The starting design is a 71-residue minibinder with several β-strands and a helix, and it has no reliably predicted way of sitting on its target, a transcriptional repressor from Clostridium senegalense. All structures and changes in binding described here are computed, and none was measured in the laboratory.

Target sequence: MDVCKDLKEKNLKVTKARVSILELLFKSDKCLSANEIWENIRKTLIGIDLSTVYRNLDVLVNKNIIEKDILDNNIYVYSIQEDIHMHTIICERCNKAFEIECPMPKLREYIRLKTGVIITDQCINVKNGICKECNKINEK

Starting binder sequence: GITDNIPIEFENGYAYVKIRDYYVDLGKTDDGGIYAKILREEDDDDNPLVEKILPSLEDVLEFIEEWIENQ

Folding the sequences together gives this model.
Amino acid sequence: MDVCKDLKEKNLKVTKARVSILELLFKSDKCLSANEIWENIRKTLIGIDLSTVYRNLDVLVNKNIIEKDILDNNIYVYSIQEDIHMHTIICERCNKAFEIECPMPKLREYIRLKTGVIITDQCINVKNGICKECNKINEK
Amino acid sequence: GITDNIPIEFENGYAYVKIRDYYVDLGKTDDGGIYAKILREEDDDDNPLVEKILPSLEDVLEFIEEWIENQ
């Protein structure tokens, strides 16, 4: 993921706060609250206040770069917008790469409808498999 | 005035609001006051147009309204 490119494509100024927020959310395996985001990025952006974080989070949500969700305890959390990035699966035999749209939106909806559980994970950790061509060889 | 019907909701002592072409970052201070920063979308977060600490949200909104009207 190229954070600067994503910001420019959405006609957003590249700022230290926006880059730091997006890099943090991209690396995180879970959704983060504004306070969690602030605590992490203030380590490198000295003096950044929480209002600056909220404002930039709202800008990023409105541009569909990140998602905003509410947890059962009424805390808002943020994650990378899953329908704007591709998920790569690599055949472990021939190394051919297959790209799909991130399946997390569909998976979240399915789980919510079936169980009422709200998933806080950002992505599926499925990176390897066996492609159709390589699987035909195994059948013989 | 221009600030009268603007909803402001603080979360963990912080809020922001957009008034016309300006963003206003708000925060509650330890002393019970409110700080305000006024920025445009193109301004750097480190270089606000205005920084002010006032005793109450009402004082801050009055200041913001006066400042914006004089731009």
């Amino acid at each position: 993921m190229d954070v600067c490119k994503d910001l420019k494509e959405k006609n957003l100024k590249v700022t230290k706060a926006r880059v730091s927020i997006l890099e943090l959310l991209f690396k995180s395996d879970k959704c983060l609250s504004a306070n969690e985001i602030w605590e992490n990025i203030r380590k490198t952006l000295i003096g950044i206040d929480l209002s600056t974080v909220y404002r930039n989070l709202d800008v990023l949500v409105n541009k569909n770069i990140i998602e905003k969700d509410i947890l059962d305890n009424n805390i808002y959390v943020y994650s990378i917008q899953e329908d704007i990035h591709m998920h790569t699966i690599i055949c472990e035999r021939c190394n051919k790469a297959f790209e799909i749209e991130c399946p997390m939106p569909k998976l979240r909806e399915y789980i919510r409808l079936k169980t009422g559980v709200i998933i806080t994970d950002q992505c599926i950790n499925v990176k390897n498999g066996i492609c159709k061509e390589c699987n035909k060889i195994n059948e013989k | 005035g221009i600030t009268d019907n603007i909803p402001i909701e603080f979360e963990n002592g912080y809020a922001y609001v957009k008034i016309r072409d300006y963003y206003v970052d708000l925060g509650k201070t330890d002393d019970g006051g409110i700080y305000a920063k006024i920025l445009r979308e193109e301004d750097d977060d480190d270089n606000p147009l205005v920084e002010k600490i006032l005793p109450s949200l009402e004082d801050v909104l009055e200041f913001i309204e006066e400042w914006i009207e004089n731009q």

Each step makes one or two substitutions in the parent, meaning the best binder so far, and a variant becomes the new parent only if it ranks better.

The first step, L39I in the third strand, leaves the ranking about where it was. The original leucine has no dependable contacts to compare, and the isoleucine only grazes target R55. Moving the branch point of this aliphatic side chain brings no evident benefit, and the starting design remains the parent.

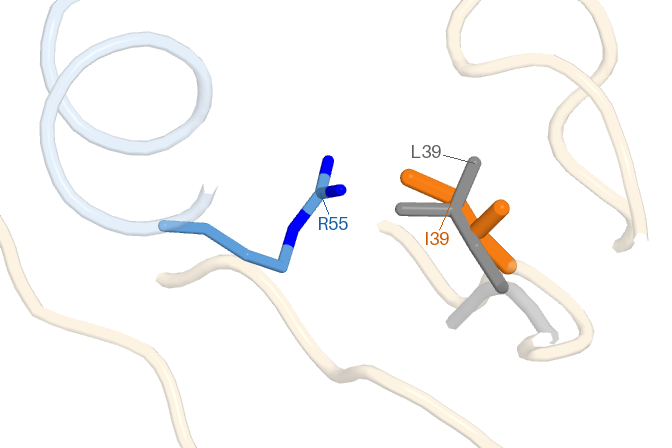
L39I beside target R55, with the old side chain in gray, the new one in orange and target residues in blue. Dashes in these pictures mark polar contacts in a single prediction; the discussion ignores those that don't recur across predictions.

With Y14F, in the first strand, the design ranks about level with the parent. The phenylalanine, which keeps the ring and lacks the hydroxyl, lies against target W38, D49, L50 and S51. An aromatic ring can evidently be accommodated there, but the parent's uncertain placement allows no comparison with tyrosine, and Y14 stays.

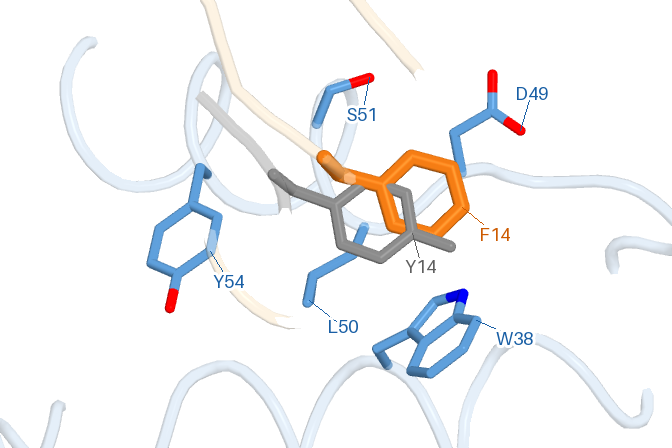
Y14F among target W38, D49, L50, S51 and Y54.

D25R, in the second strand, gives a poorer predicted binder. A short acidic side chain becomes a long basic one, and neither version settles convincingly on the target. The lost negative charge or the added bulk could be responsible, but there are no trustworthy contacts to decide between them.

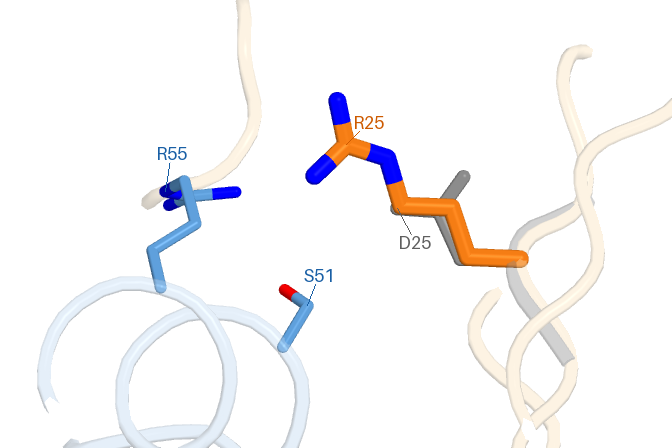
D25R near target S51 and R55, with the old binder superposed on the new pose.

The loop substitution D43S ranks worse than the parent. It removes a carboxylate from a strongly acidic stretch running from binder E41 to D46. That charge may help attract basic target residues, although the placement is unresolved both before and after.

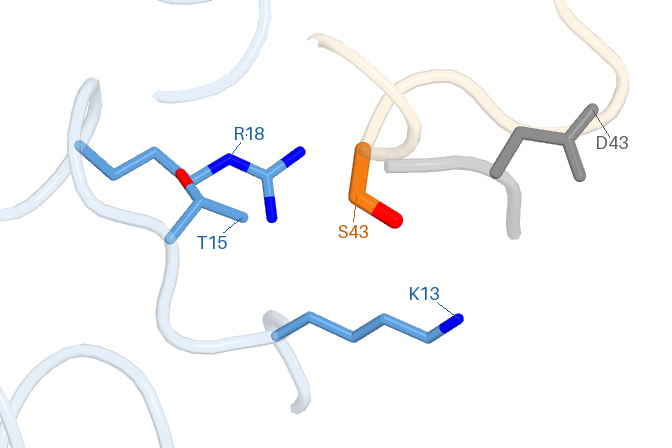
D43S near target K13, T15 and R18, with the old binder superposed on the new pose.

L39Q makes the design a poorer predicted binder. Glutamine puts a polar amide on the third strand, and no dependable interface emerges. Since isoleucine is tolerated here, the result suggests a preference for a nonpolar side chain.

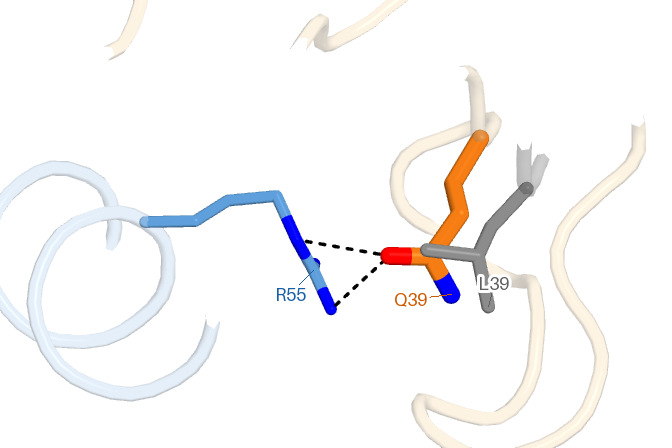
L39Q beside target R55.

The pair N12Y/D59E has little effect on the ranking. It places an aromatic ring in a binder loop and lengthens an acidic side chain in the helix. The binder's position remains uncertain, so contacts offer no explanation, and neither substitution is kept.

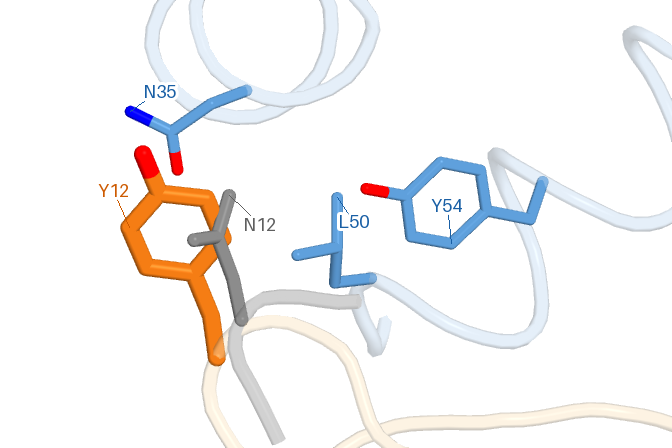
N12Y with target N35, L50 and Y54.

Y16F, in the first strand, ranks much like the parent. Neither the tyrosine nor the phenylalanine can be assigned reliable partners. The hydroxyl appears dispensable at this stage, though a design with no settled placement is a weak test of any hydrogen bond.

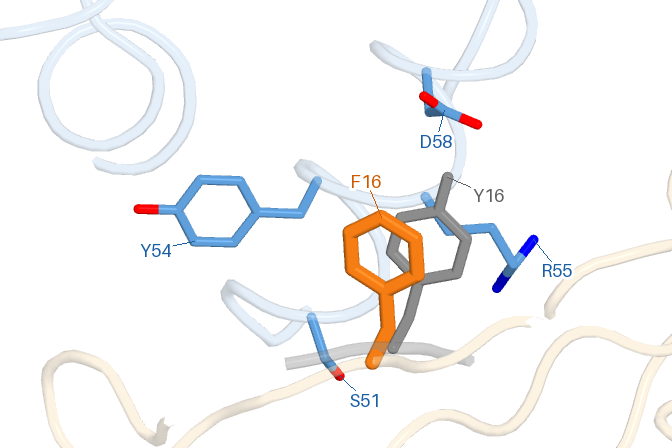
Y16F with target S51, Y54, R55 and D58.

After the loop substitution E11M, the design is neither a better nor a poorer predicted binder. Methionine rests against target Y54, whereas the glutamate had no assignable partner. This nonpolar contact is apparently not enough to lift the design, and it is not carried forward.

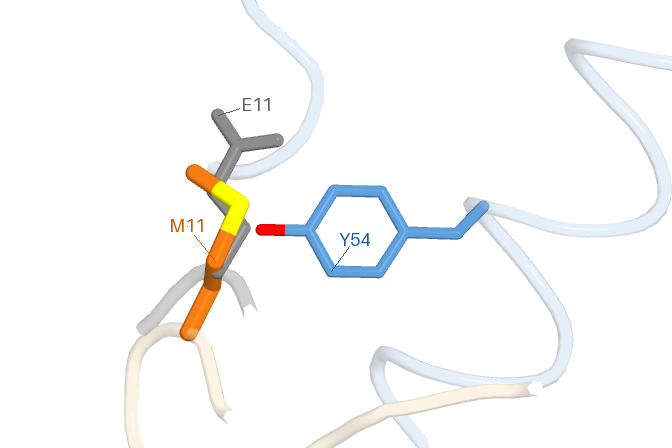
E11M beside target Y54.

Y14L/Y16N ranks worse. Both rings leave the first strand, replaced by an aliphatic side chain and a small amide, and the binder still finds no clear position. As each position tolerates phenylalanine, loss of aromatic surface is a plausible cause, but the cost cannot be assigned to either substitution alone.

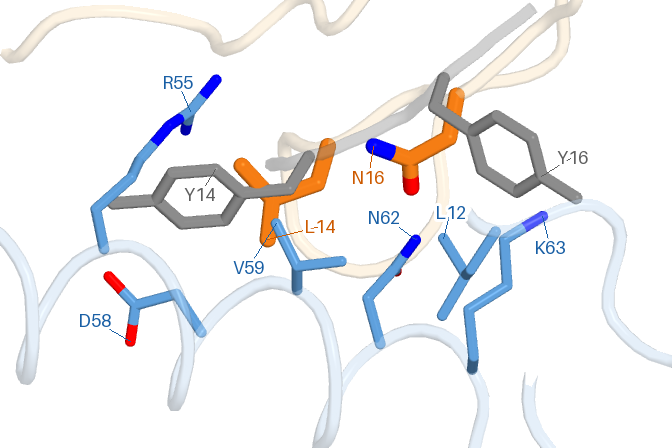
Y14L/Y16N with target L12, R55, D58, V59, N62 and K63, the old binder superposed on the new pose.

Introducing E42F into the acidic loop yields a poorer predicted binder. A large hydrophobic ring replaces a carboxylate, with no reliable contacts for either. Like D43S, it reduces the loop's negative charge, which may be the common cause.

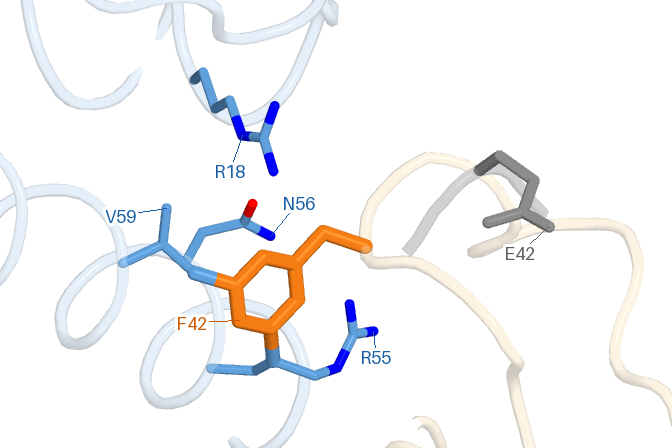
E42F near target R18, R55, N56 and V59, with the old binder superposed on the new pose.

The variant carrying L39E ranks worse than the parent. A glutamate might in principle pair with target R55, which isoleucine grazed from this position, but no credible arrangement results. Together with L39Q, this points to nonpolar surface being more useful here than polarity or complementary charge.

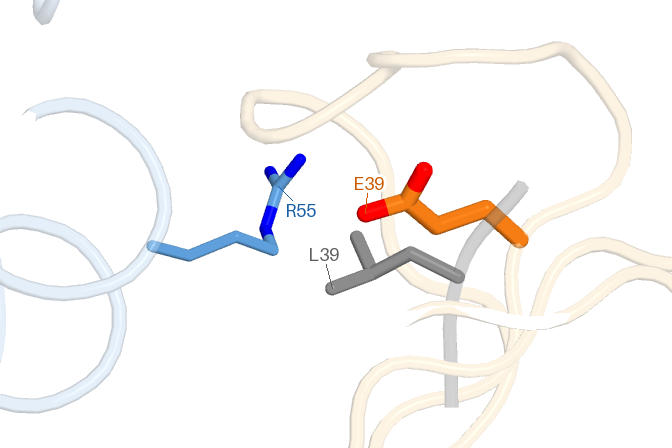
L39E beside target R55.

D25Q produces a poorer predicted binder. Its placement is as uncertain as the parent's, so no particular contact accounts for the drop. Neutral glutamine and basic arginine both fall below aspartate, suggesting that the position benefits from a negative charge, a short side chain or both.

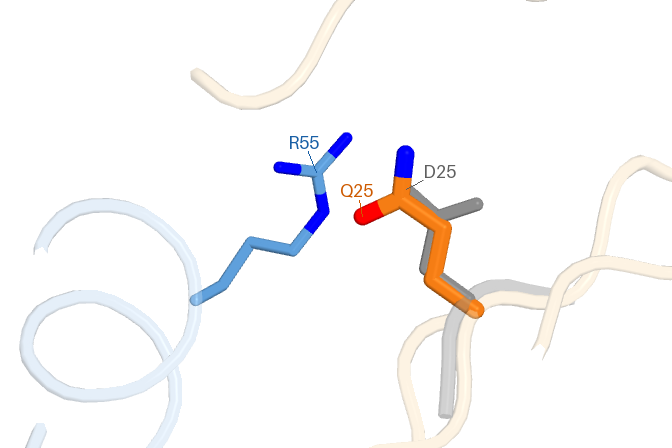
D25Q near target R55, with the old binder superposed on the new pose.

E11D/L49Q gives a better predicted binder and becomes the parent. The binder now takes a defined position, in which D11 lies against target Y54 and hydrogen bonds to it. Aspartate keeps the charge of glutamate on a shorter, less flexible side chain, which may suit a close approach of the loop to this tyrosine. Q49, in the binder's fourth strand, has no consistent contact with the target. The contacts make D11 the more obvious contributor, but the substitutions are not tested separately, and an indirect effect of Q49 remains possible.

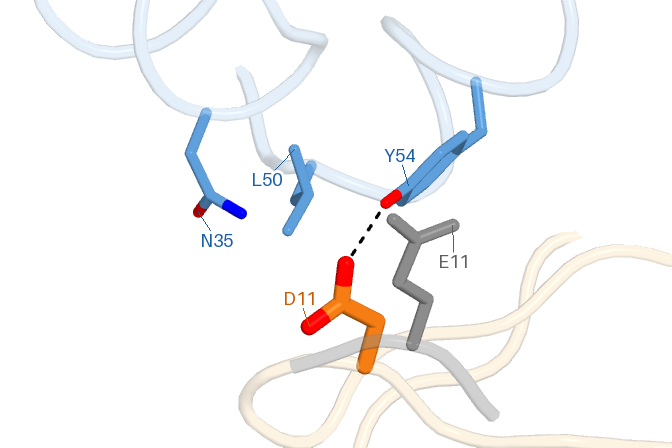
E11D with target N35, L50 and Y54.

On this parent, Y23R ranks far worse. The tyrosine, in the second strand, rests on target R55 and V59, and with arginine in its place the binder loses its defined position. An aromatic ring suits both the flat guanidinium group of an arginine and the methyl groups of a valine. The substitution probably gives up that packing while bringing a positive charge up to target R55.

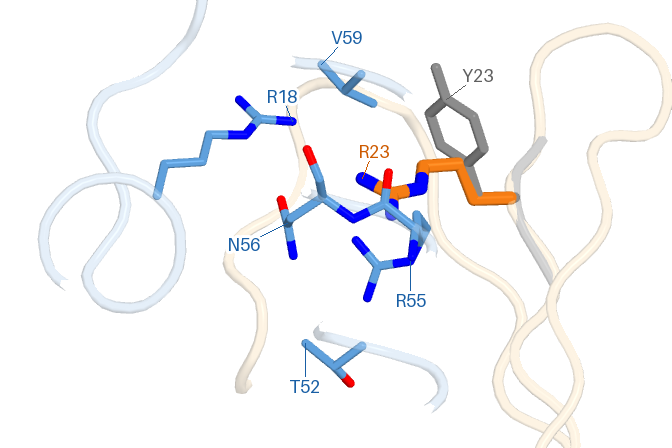
Y23R with target R18, T52, R55, N56 and V59, the variant superposed on the parent's pose.

E41R makes a far poorer predicted binder. In the parent, this loop glutamate only brushes target L12, R18 and K63, yet the variant can no longer be placed reliably. Charges interact without tight packing, so an arginine facing target R18 and K63 plausibly turns attraction into repulsion.

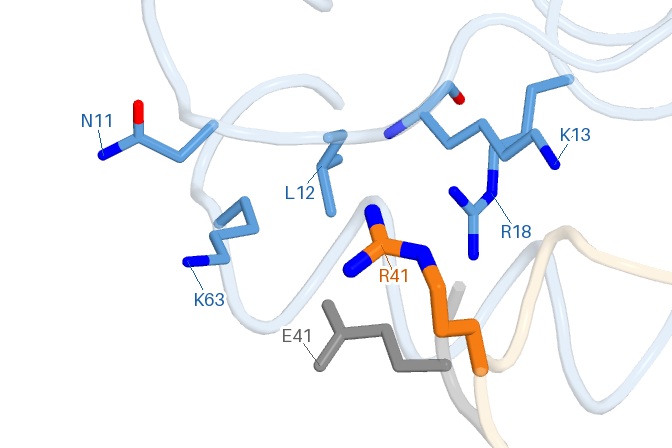
E41R with target N11, L12, K13, R18 and K63, the variant superposed on the parent's pose.

With K37P/D45P, the design ranks far worse. Binder K37, in the third strand, makes only glancing contact with target D49, whereas D45, in the acidic loop, sits against target T52 and forms a salt bridge with target R55. The variant has no dependable interface. Proline cannot make that salt bridge, and its constrained backbone and missing amide hydrogen also suit a strand poorly, so either substitution could be damaging.

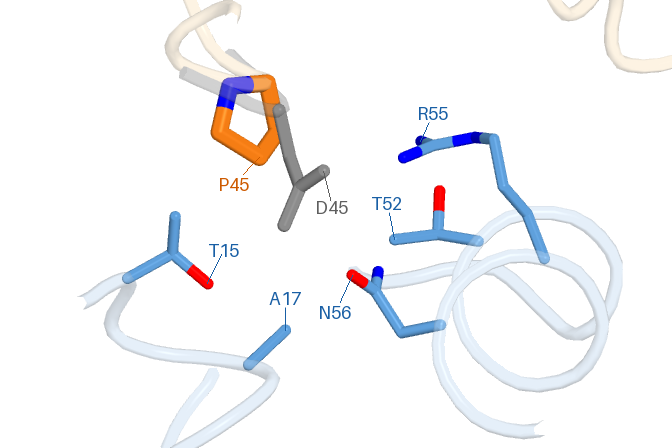
D45P with target T15, A17, T52, R55 and N56, the variant superposed on the parent's pose.

The Y35W/D45S variant is a poorer predicted binder than the parent. Before the change, Y35 in the third strand hydrogen bonds to target D49, and D45 engages target T52 and R55. Afterward, the placement is uncertain. Tryptophan lacks the tyrosine hydroxyl and serine lacks the charge for a salt bridge, so both losses may matter, in unknown proportions.

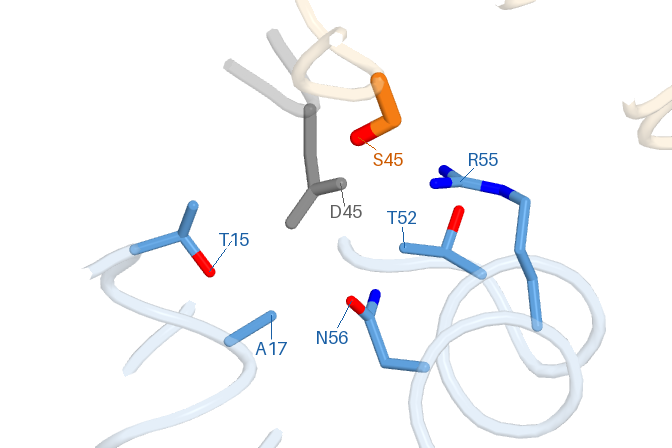
D45S with target T15, A17, T52, R55 and N56.

V60T, in the binder's helix, ranks far better and is carried forward. Neither valine nor the similarly shaped but more polar threonine makes a lasting contact with the target, so local contacts do not explain the gain. Elsewhere, binder D25 is no longer close to the like-charged target D49. A shift in the fold or its seating may relieve that repulsion, though this link is only an inference.

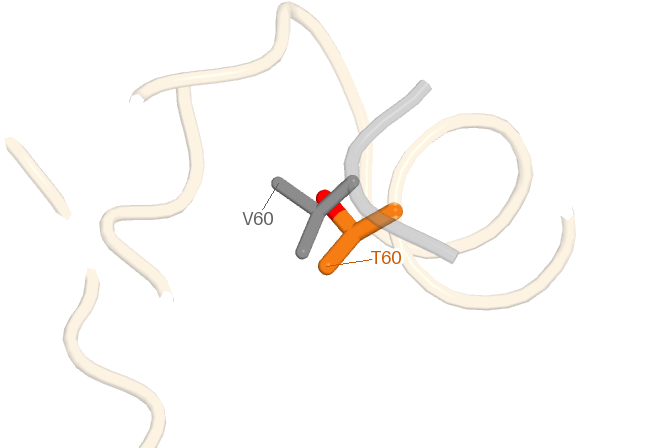
V60T, with no target residue near enough to be shown.

L39F yields a better predicted binder and is retained. Leucine already lies against target R55 in the parent, and phenylalanine keeps that contact with a broad ring well suited to an arginine. This agrees with the earlier variants, made on the starting design, in which isoleucine is neutral and glutamine and glutamate rank worse. Other contacts change too: binder N12 comes to rest on target W38, binder Y35 gains hydrogen bonds to target D49 and S51 relative to this parent, and binder K37 is no longer near the like-charged target R55. Part of the benefit may therefore come from an adjustment of the wider interface.

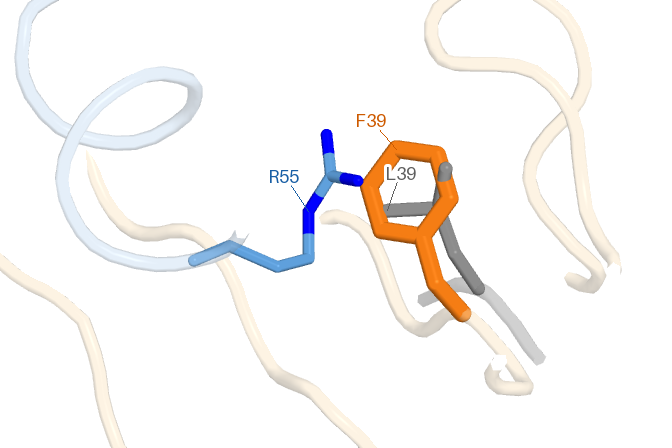
L39F beside target R55.

The best design overall carries E11D/L39F/L49Q/V60T. It is a far better predicted binder than the starting design, and its interface is modelled with confidence.

Final binder sequence: GITDNIPIEFDNGYAYVKIRDYYVDLGKTDDGGIYAKIFREEDDDDNPQVEKILPSLEDTLEFIEEWIENQ

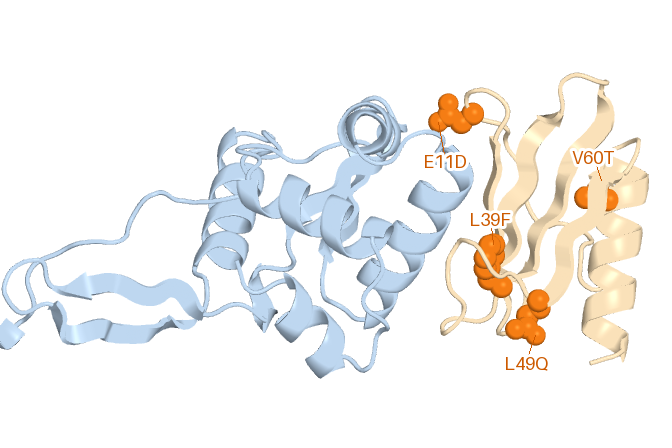
The final complex, with the target in pale blue, the binder in pale orange and the side chains of E11D/L39F/L49Q/V60T as orange spheres.

For this target, the predictions favor a binder that lays its strands over a largely helical site and surrounds target R55 with aromatic and acidic side chains. Binder Y16, Y23 and F39 pack against that arginine, while D25 and D45 form salt bridges with it. The rings also reach neighboring residues: Y23 covers target V59, and Y16 lies against target Y54 and hydrogen bonds to target D58.

On one flank, the models favor rings and short polar side chains. Binder Y14 rests on target W38, D49, L50 and S51, and binder Y35 hydrogen bonds to target D49 and S51. In the loop, binder D11 hydrogen bonds to target N35 and Y54, and binder N12 meets target N35 and W38. On the other flank they favor an acidic loop, with binder E41 pairing with target K63 and making a backbone hydrogen bond with target R18, D44 pairing with target K13, and D45 hydrogen bonding to target N56. Threonine is preferred to valine at binder position 60, although it lies outside the interface.

The predictions argue against arginine at binder positions 23, 25 and 41, glutamine at 25, and polar or acidic side chains at 39. They also disfavor removing the rings at 14 and 16 together, introducing prolines at 37 and 45 together, and reducing the negative charge of the acidic loop.